Side-chain substitutions in a minibinder directed against a tetratricopeptide repeat protein

The target was a tetratricopeptide repeat protein, or possibly a single domain of one. Its binding site was formed from several helices and neighbouring loops, and the binder was a helical miniprotein of 68 residues. All structures were computed, and every verdict on binding came from a predicted score for the interface, not from measurement.

Target sequence: MAAKPLPPEIAEAFQAHTLRARTAWKAGDIAAAEADYLAAWALLPEPKLAYDRAQSMTGGLVKFFRDTHQPAKARPWLERMREAYGPADGTGHVEFMAATVDHEAGDLDAAYRGFHAQYQRFKKRPFEGEDPKYLAFYLKRASGG

Starting binder sequence: MLSFEERLRKAVEKNRGLIEPEDYEYMLRYVKKYGNGDKDALIMLKRFADSYFLADVTSIIREIKESQ

Here is the predicted structure of the unmutated complex.
Amino acid sequence: MAAKPLPPEIAEAFQAHTLRARTAWKAGDIAAAEADYLAAWALLPEPKLAYDRAQSMTGGLVKFFRDTHQPAKARPWLERMREAYGPADGTGHVEFMAATVDHEAGDLDAAYRGFHAQYQRFKKRPFEGEDPKYLAFYLKRASGG
Amino acid sequence: MLSFEERLRKAVEKNRGLIEPEDYEYMLRYVKKYGNGDKDALIMLKRFADSYFLADVTSIIREIKESQ
């Protein structure tokens, strides 16, 4: 079944929360950013995964907790992301994000294996727009480490 | 009478104010690659659109996949 669109007023409120979260994050207010991202998630009608923003929001929360140095908090959201994308997704995005969370958790062998699988399929493309440390880590390990 | 490529481009451009400049350029590049037949372009475009919650972009991508 294709994802349902959000009612317009919910979509507007969702966007307001995600914009506030991004602003707070850039200002270094991690607690406020987290609260606004979770408020956006809470706005999704039940069942949340039926709606088009649920998939994006699970990935967004993985990225948020990863990039605010909280990989342990990212892992439950990674599991929700796996569910939201589903086994037939085929894009490799969940797998790439999992590798980045492994990296931030210090699980460097698992991170390398995950990045290697993605690099074999897509080369540098999945690393575009990501912190350059992930590609640098992968290439260093692949070349001799 | 807009092609899928033109619809994607317009949706990305409409959302420019929400997107970091480097990511915006990646997204436009992948719209162009899609129009040129790159089979992985929509995968990459969707990843960026998801990062910014751009439902109008992801909706067009879904429409393309369902049309094939």

The site offered a largely nonpolar patch (Phe14, Thr18, Met57), a polar stretch (Gln55, Ser56, Tyr85, Thr91, His93), the basic Arg22 and Lys26, and a mixed segment running from Phe122 to Gly129. The starting binder met it mainly through helix 3, with contributions from helices 1 and 2 and from loops. Each variant was made from, and compared with, the best design at that point, termed the current lead.

1. The substitution p.Tyr34His was superior by the score. Neither tyrosine nor histidine at this position in binder helix 2 made steady contact with the target, so the contacts did not explain the predicted gain. The variant became the current lead.

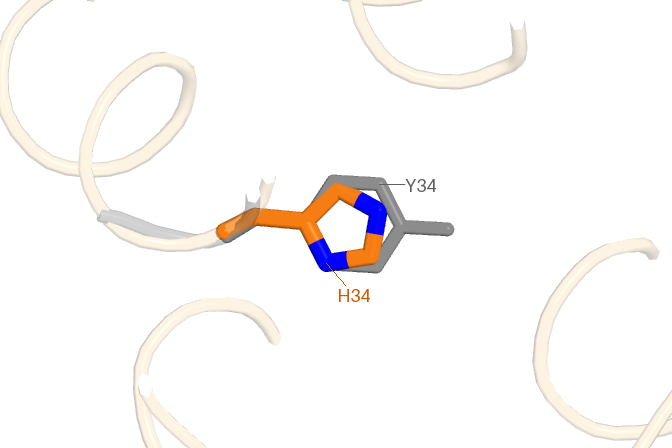
Close-up of p.Tyr34His, with the old side chain in gray and the new in orange; target residues, blue in these close-ups, are too distant to be drawn here. These views use one predicted model apiece and draw its polar contacts as dashes; the text goes by what most predictions agree on, which may be fewer bonds.

2. Together, p.Ser3Thr and p.Met44Phe produced a predicted gain, and both were carried forward. Binder position 3, in a loop, had no steady target contact in either form. In helix 3, Met44 had rested against target Phe122 and Arg125, and Phe44 extended this contact to Pro126. Binder Arg47 moved its backbone hydrogen bond from target Pro126 to Thr91, while binder Phe48 reached target Gly129. A flat ring plausibly suited the aromatic, arginine and proline surfaces around position 44, although the two substitutions were not separated.

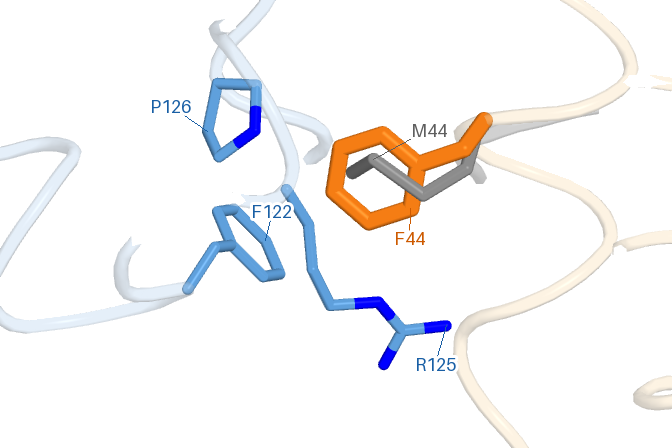
Close-up of p.Met44Phe with target Phe122, Arg125 and Pro126.

3. The pair p.Phe44Ala and p.Glu66Asn was far inferior by the score and was discarded. Ala44 retained none of the ring's contacts with target Phe122, Arg125 and Pro126, whereas the helix 4 substitution removed only a glancing contact with target Ala2. The space left by shrinking a ring to a methyl group seemed the likelier cause, though this variant alone could not establish it.

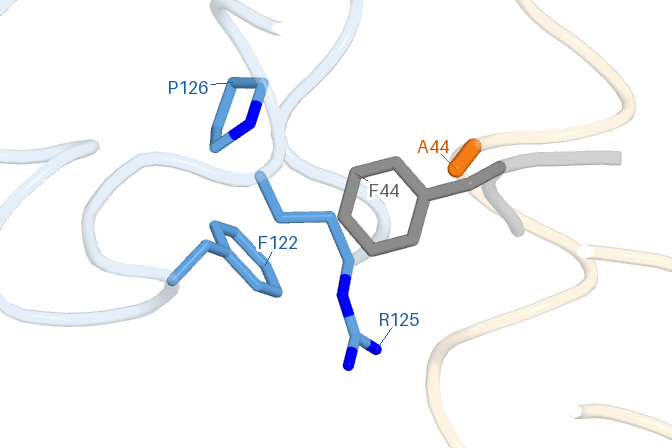
Close-up of p.Phe44Ala with target Phe122, Arg125 and Pro126.

4. With p.Arg62Val the score was essentially unchanged, and the current lead stood. Both side chains, in binder helix 4, lay against target Ala2. Neither the length nor the charge of arginine appeared necessary for that contact.

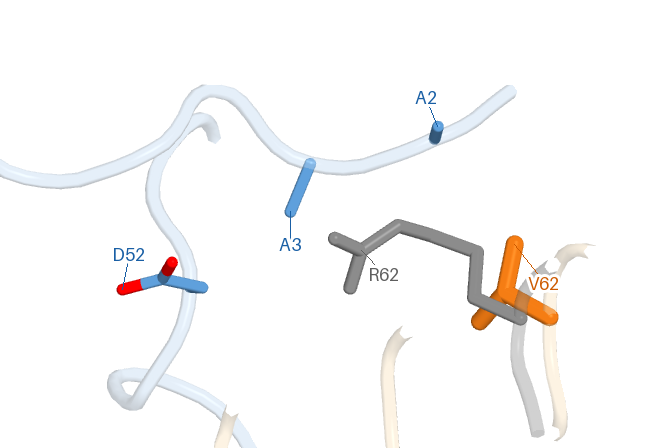
Close-up of p.Arg62Val with target Ala2, Ala3 and Asp52.

5. A large predicted loss followed p.Arg29Asn, which was rejected. Arg29, in binder helix 2, had only grazed target Glu128, yet the variant could not be placed on the target with confidence. So slight a contact hardly accounted for the result. Asparagine is a poor helix former and may have unsettled the helix, and the loss of a positive charge near Glu128 may have contributed.

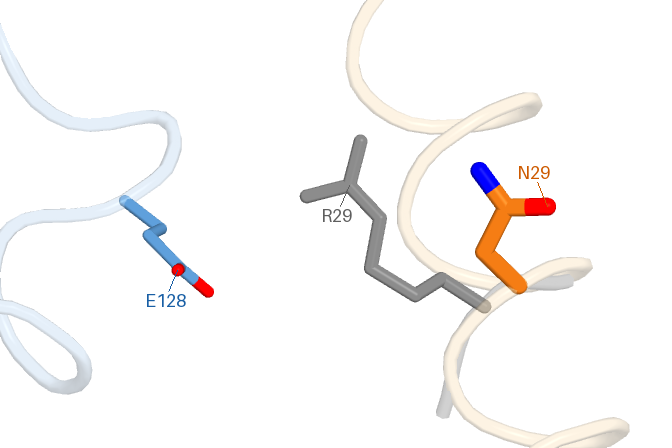
Close-up of p.Arg29Asn with target Glu128, the variant laid onto the earlier design's pose.

6. The variant p.Tyr30Arg was far inferior by the score and was not retained. Tyr30, in binder helix 2, had packed against and hydrogen-bonded to both Arg125 and Glu128 of the target. Arg30 merely brushed Glu128, and binder Arg47 lost its bond to the backbone of target Thr91. Although arginine might seem a natural partner for glutamate, it probably lacked the ring's fit and brought an unwelcome positive charge near Arg125.

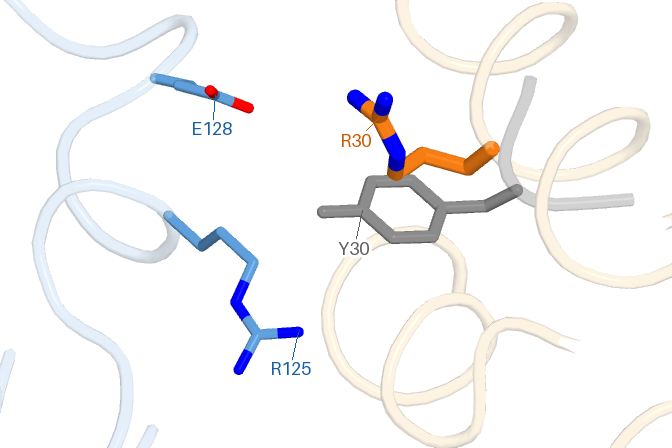
Close-up of p.Tyr30Arg with target Arg125 and Glu128.

7. Combining p.Leu18Gln, p.Arg29Ala and p.Ile43Phe gave a predicted loss, leaving the current lead in place. In binder helix 1, a backbone hydrogen bond from position 18 to target Arg22 gave way to faint contacts with Leu19 and Arg22, and Ala29 no longer reached target Glu128. In helix 3, Ile43 had spanned target Thr91 and Phe122, whereas Phe43 left Phe122 and lay against Thr91, Gly92 and His93. No single substitution could be blamed, but the milder outcome than in variant 5 suggested that removing Arg29 was not the whole problem there.

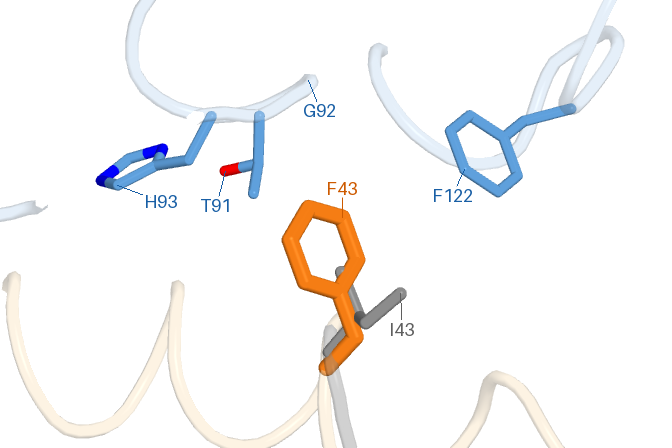
Close-up of p.Ile43Phe with target Thr91, Gly92, His93 and Phe122.

8. The substitutions p.Leu18Asn, p.Glu20Gln and p.Glu66Asp brought a large predicted loss and were dropped. Glu20, in a binder loop, had formed a salt bridge with target Lys26, and neutral Gln20 made no steady contact. Asn18 rested on target Leu19 without the backbone bond to Arg22, Asp66 lost the faint contact with target Ala2, and binder Tyr30 ceased to pack against target Arg125. Removing an acid from this basic edge of the site was a plausible cause, but was not tested alone.

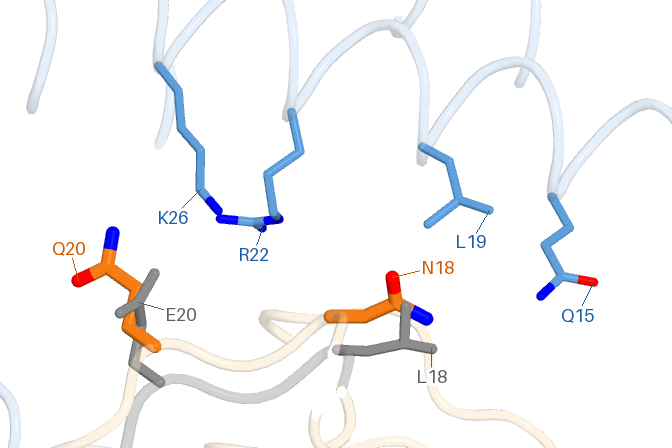
Close-up of p.Leu18Asn and p.Glu20Gln with target Gln15, Leu19, Arg22 and Lys26.

9. On its own, p.Phe44Val was far inferior by the score, so Phe44 was kept. Valine touched target Arg125 but reached neither Phe122 nor Pro126. Binder Tyr26 also came away from target Glu128, and binder Arg47 returned its backbone bond from target Thr91 to Pro126. This variant isolated position 44 and suggested that nonpolar character was insufficient without the size to cover the patch. The low helix propensity of valine may have added to the cost.

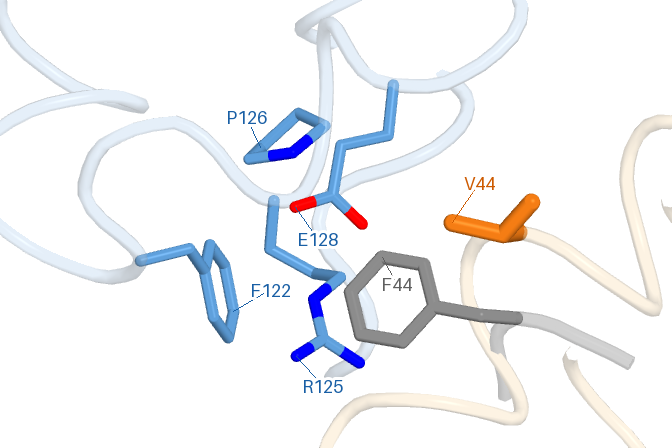
Close-up of p.Phe44Val with target Phe122, Arg125, Pro126 and Glu128.

10. A large predicted loss accompanied p.Phe4Tyr, p.Ile43Leu and p.Ala55Ser, and none was adopted. Binder position 4, in helix 1, had no steady target contact before or after. Leu43 held target Thr91 but lost Phe122, from which binder Asp40 also withdrew. Ser55, in helix 4, kept the contact with target Arg53 and added a hydrogen bond to it, which did not rescue the variant. Both replacements of Ile43 had thus given up Phe122, hinting that its branched shape mattered, although each came with other substitutions.

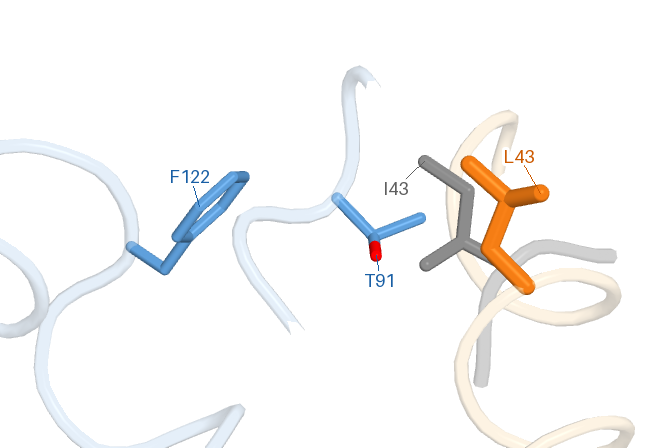
Close-up of p.Ile43Leu with target Thr91 and Phe122.

11. The combination p.Tyr26Asn, p.Asp50Asn and p.Phe53Asn proved far inferior by the score and was set aside. Phe53, in the loop after binder helix 3, had nestled among target Phe14, Thr18, Tyr37, Ser56 and Met57, whereas Asn53 only skimmed the last two. In helix 2, Asn26 gave up the tyrosine's packing on target Glu128 and scarcely reached Gly129. Asn50, in helix 3, preserved the contact with target Ser56 and the hydrogen bond to Tyr85. The contacts therefore pointed to the two lost rings, particularly Phe53, whose largely nonpolar pocket would poorly suit a small amide.

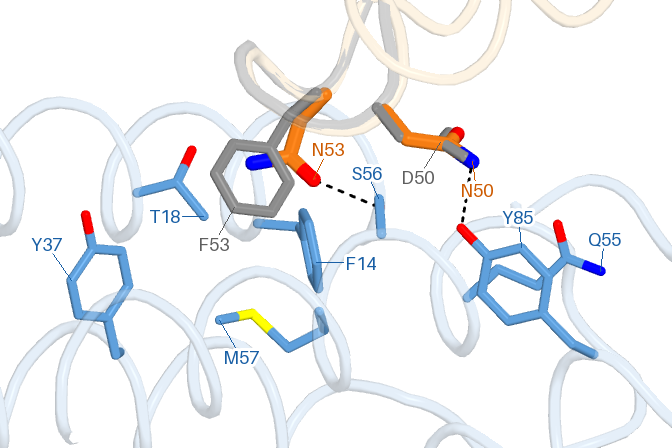
Close-up of p.Phe53Asn and p.Asp50Asn with target Phe14, Thr18, Tyr37, Gln55, Ser56, Met57 and Tyr85.

12. The combination p.Lys32Glu, p.Lys33Leu and p.Thr58Ile proved superior by the score and became the current lead. In binder helix 2, position 32 made no steady target contact, and Leu33, like the lysine, lightly touched target Arg125. Ile58, in helix 4, gained a marginal contact with target Ser56. New hydrogen bonds joined binder Arg47 to target His93 and binder Asp50 to target Ser56, while the backbone bond from binder Leu18 to target Arg22 disappeared and was evidently dispensable. Less positive charge near Arg125 may have helped, but credit could not be divided among the substitutions.

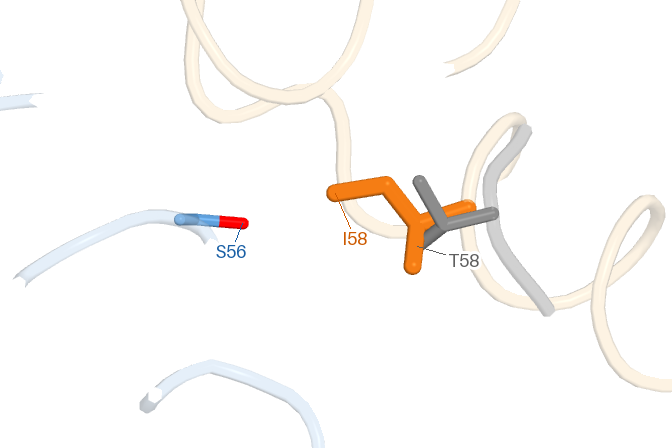
Close-up of p.Thr58Ile with target Ser56.

13. The pair p.Phe4Leu and p.His34Tyr was about equal by the score and did not displace the current lead. Neither binder position engaged the target steadily, before or after. Since this variant reversed the substitution of variant 1 without evident cost, any advantage of His34 may have depended on the rest of the sequence.

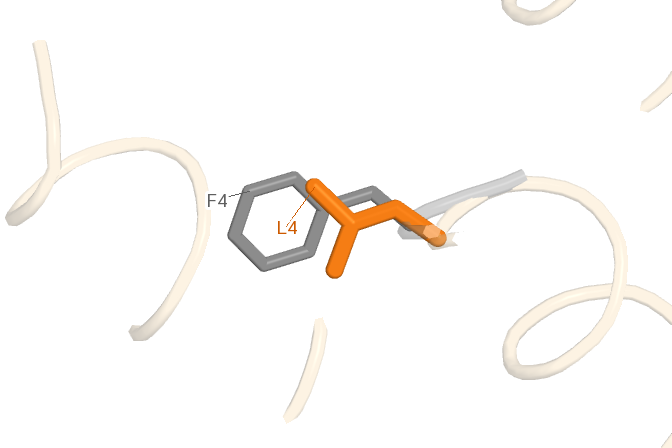
Close-up of p.Phe4Leu, with no target residue near enough to be drawn.

14. Introducing p.Tyr30Asn, p.Asp40Pro and p.Glu66Leu resulted in a predicted loss, and the current lead was retained. Asn30 hydrogen-bonded to target Arg125 but lost the ring's packing on Arg125 and Glu128, along with its bond to Glu128. Pro40, in binder helix 3, still lay against target Phe122, and Leu66 lost the slight contact with target Ala2. Binder Phe48 also left target Glu128. The result was consistent with a preference for a ring at position 30, and the neutral amide may have been less disruptive than arginine, though the accompanying substitutions blurred that comparison.

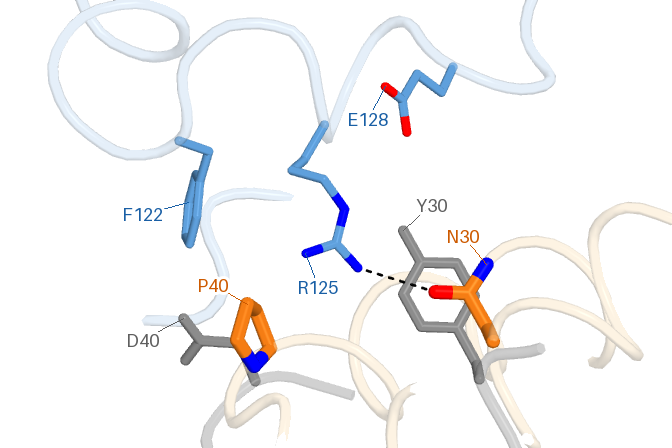
Close-up of p.Tyr30Asn and p.Asp40Pro with target Phe122, Arg125 and Glu128.

15. The variant carrying p.Phe44Leu, p.Arg47Asn and p.Asp50Gln was far inferior by the score and was rejected. No reliable arrangement of the complex emerged, so new contacts could not be assigned. All three positions lay on the binding face of helix 3, where Phe44 had covered target Phe122, Arg125 and Pro126, Arg47 had bonded to target His93 and the Thr91 backbone, and Asp50 to target Ser56. Altering them together probably removed too much of the helix's support.

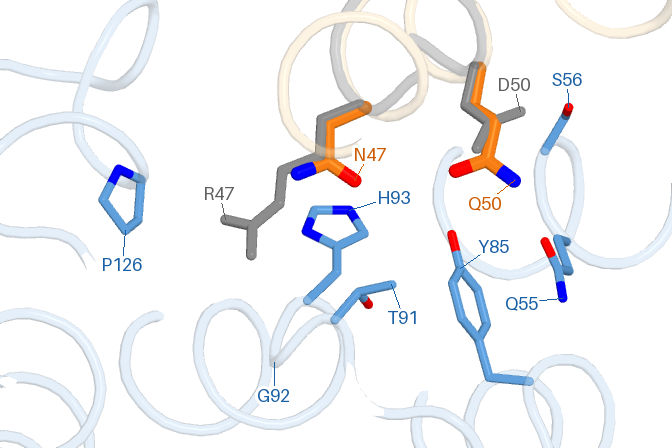
Close-up of p.Arg47Asn and p.Asp50Gln with target Gln55, Ser56, Tyr85, Thr91, Gly92, His93 and Pro126, the variant laid onto the earlier design's pose.

16. The single substitution p.Asp50Tyr was inferior by the score and was not kept. Tyr50 traded the hydrogen bond to target Ser56 for one to Gln55 and packed against Gln55, Ser56 and Tyr85. Farther away, binder Tyr30 lost its packing on target Glu128. Broader local contact thus did not yield a predicted gain, perhaps because the bulky ring shifted the binder where a compact polar group had fitted.

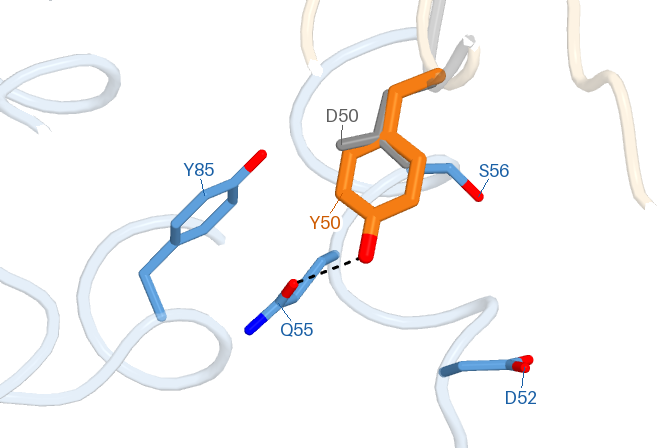
Close-up of p.Asp50Tyr with target Asp52, Gln55, Ser56 and Tyr85.

The best design overall was variant 12, which carried p.Ser3Thr, p.Lys32Glu, p.Lys33Leu, p.Tyr34His, p.Met44Phe and p.Thr58Ile. It was far superior to the starting binder by the score, and its interface was predicted with confidence.

Final binder sequence: MLTFEERLRKAVEKNRGLIEPEDYEYMLRYVELHGNGDKDALIFLKRFADSYFLADVISIIREIKESQ

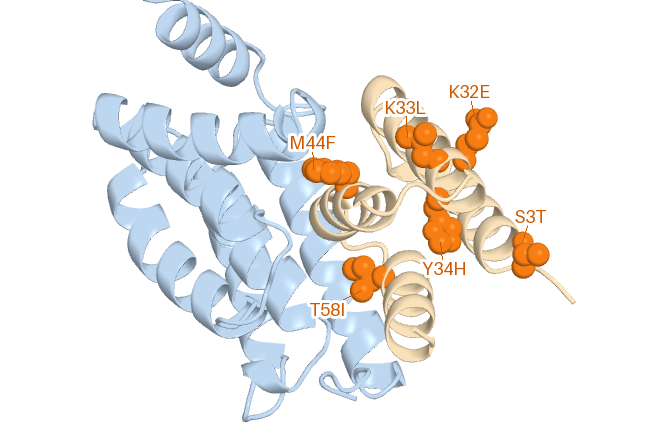
The whole final complex, with the target in pale blue, the binder in pale orange and the side chains that differ from the start as orange spheres.

The predictions favored a binder anchored by aromatic side chains. The clearest cases were Phe44, against target Phe122, Arg125 and Pro126, and Tyr30, against target Arg125 and Glu128. Binder Phe53 in the pocket around target Phe14 and Met57, Tyr26 beside target Glu128, and Ile43 between target Thr91 and Phe122 also appeared worth preserving, although they were varied only in combination.

Around these anchors, the predictions favored a compact polar residue at binder position 50, facing target Ser56. They were also consistent with keeping a long hydrogen-bond donor at 47, for target Thr91 and His93, and an acid at 20, for target Arg22 and Lys26. Binder Asp38, paired with target Arg125, was never varied, while position 62 tolerated valine. The changes to avoid, on this computed evidence, were small side chains at 44, arginine at 30, asparagine at 29, a bulky ring at 50, and the simultaneous alteration of several contact residues on helix 3.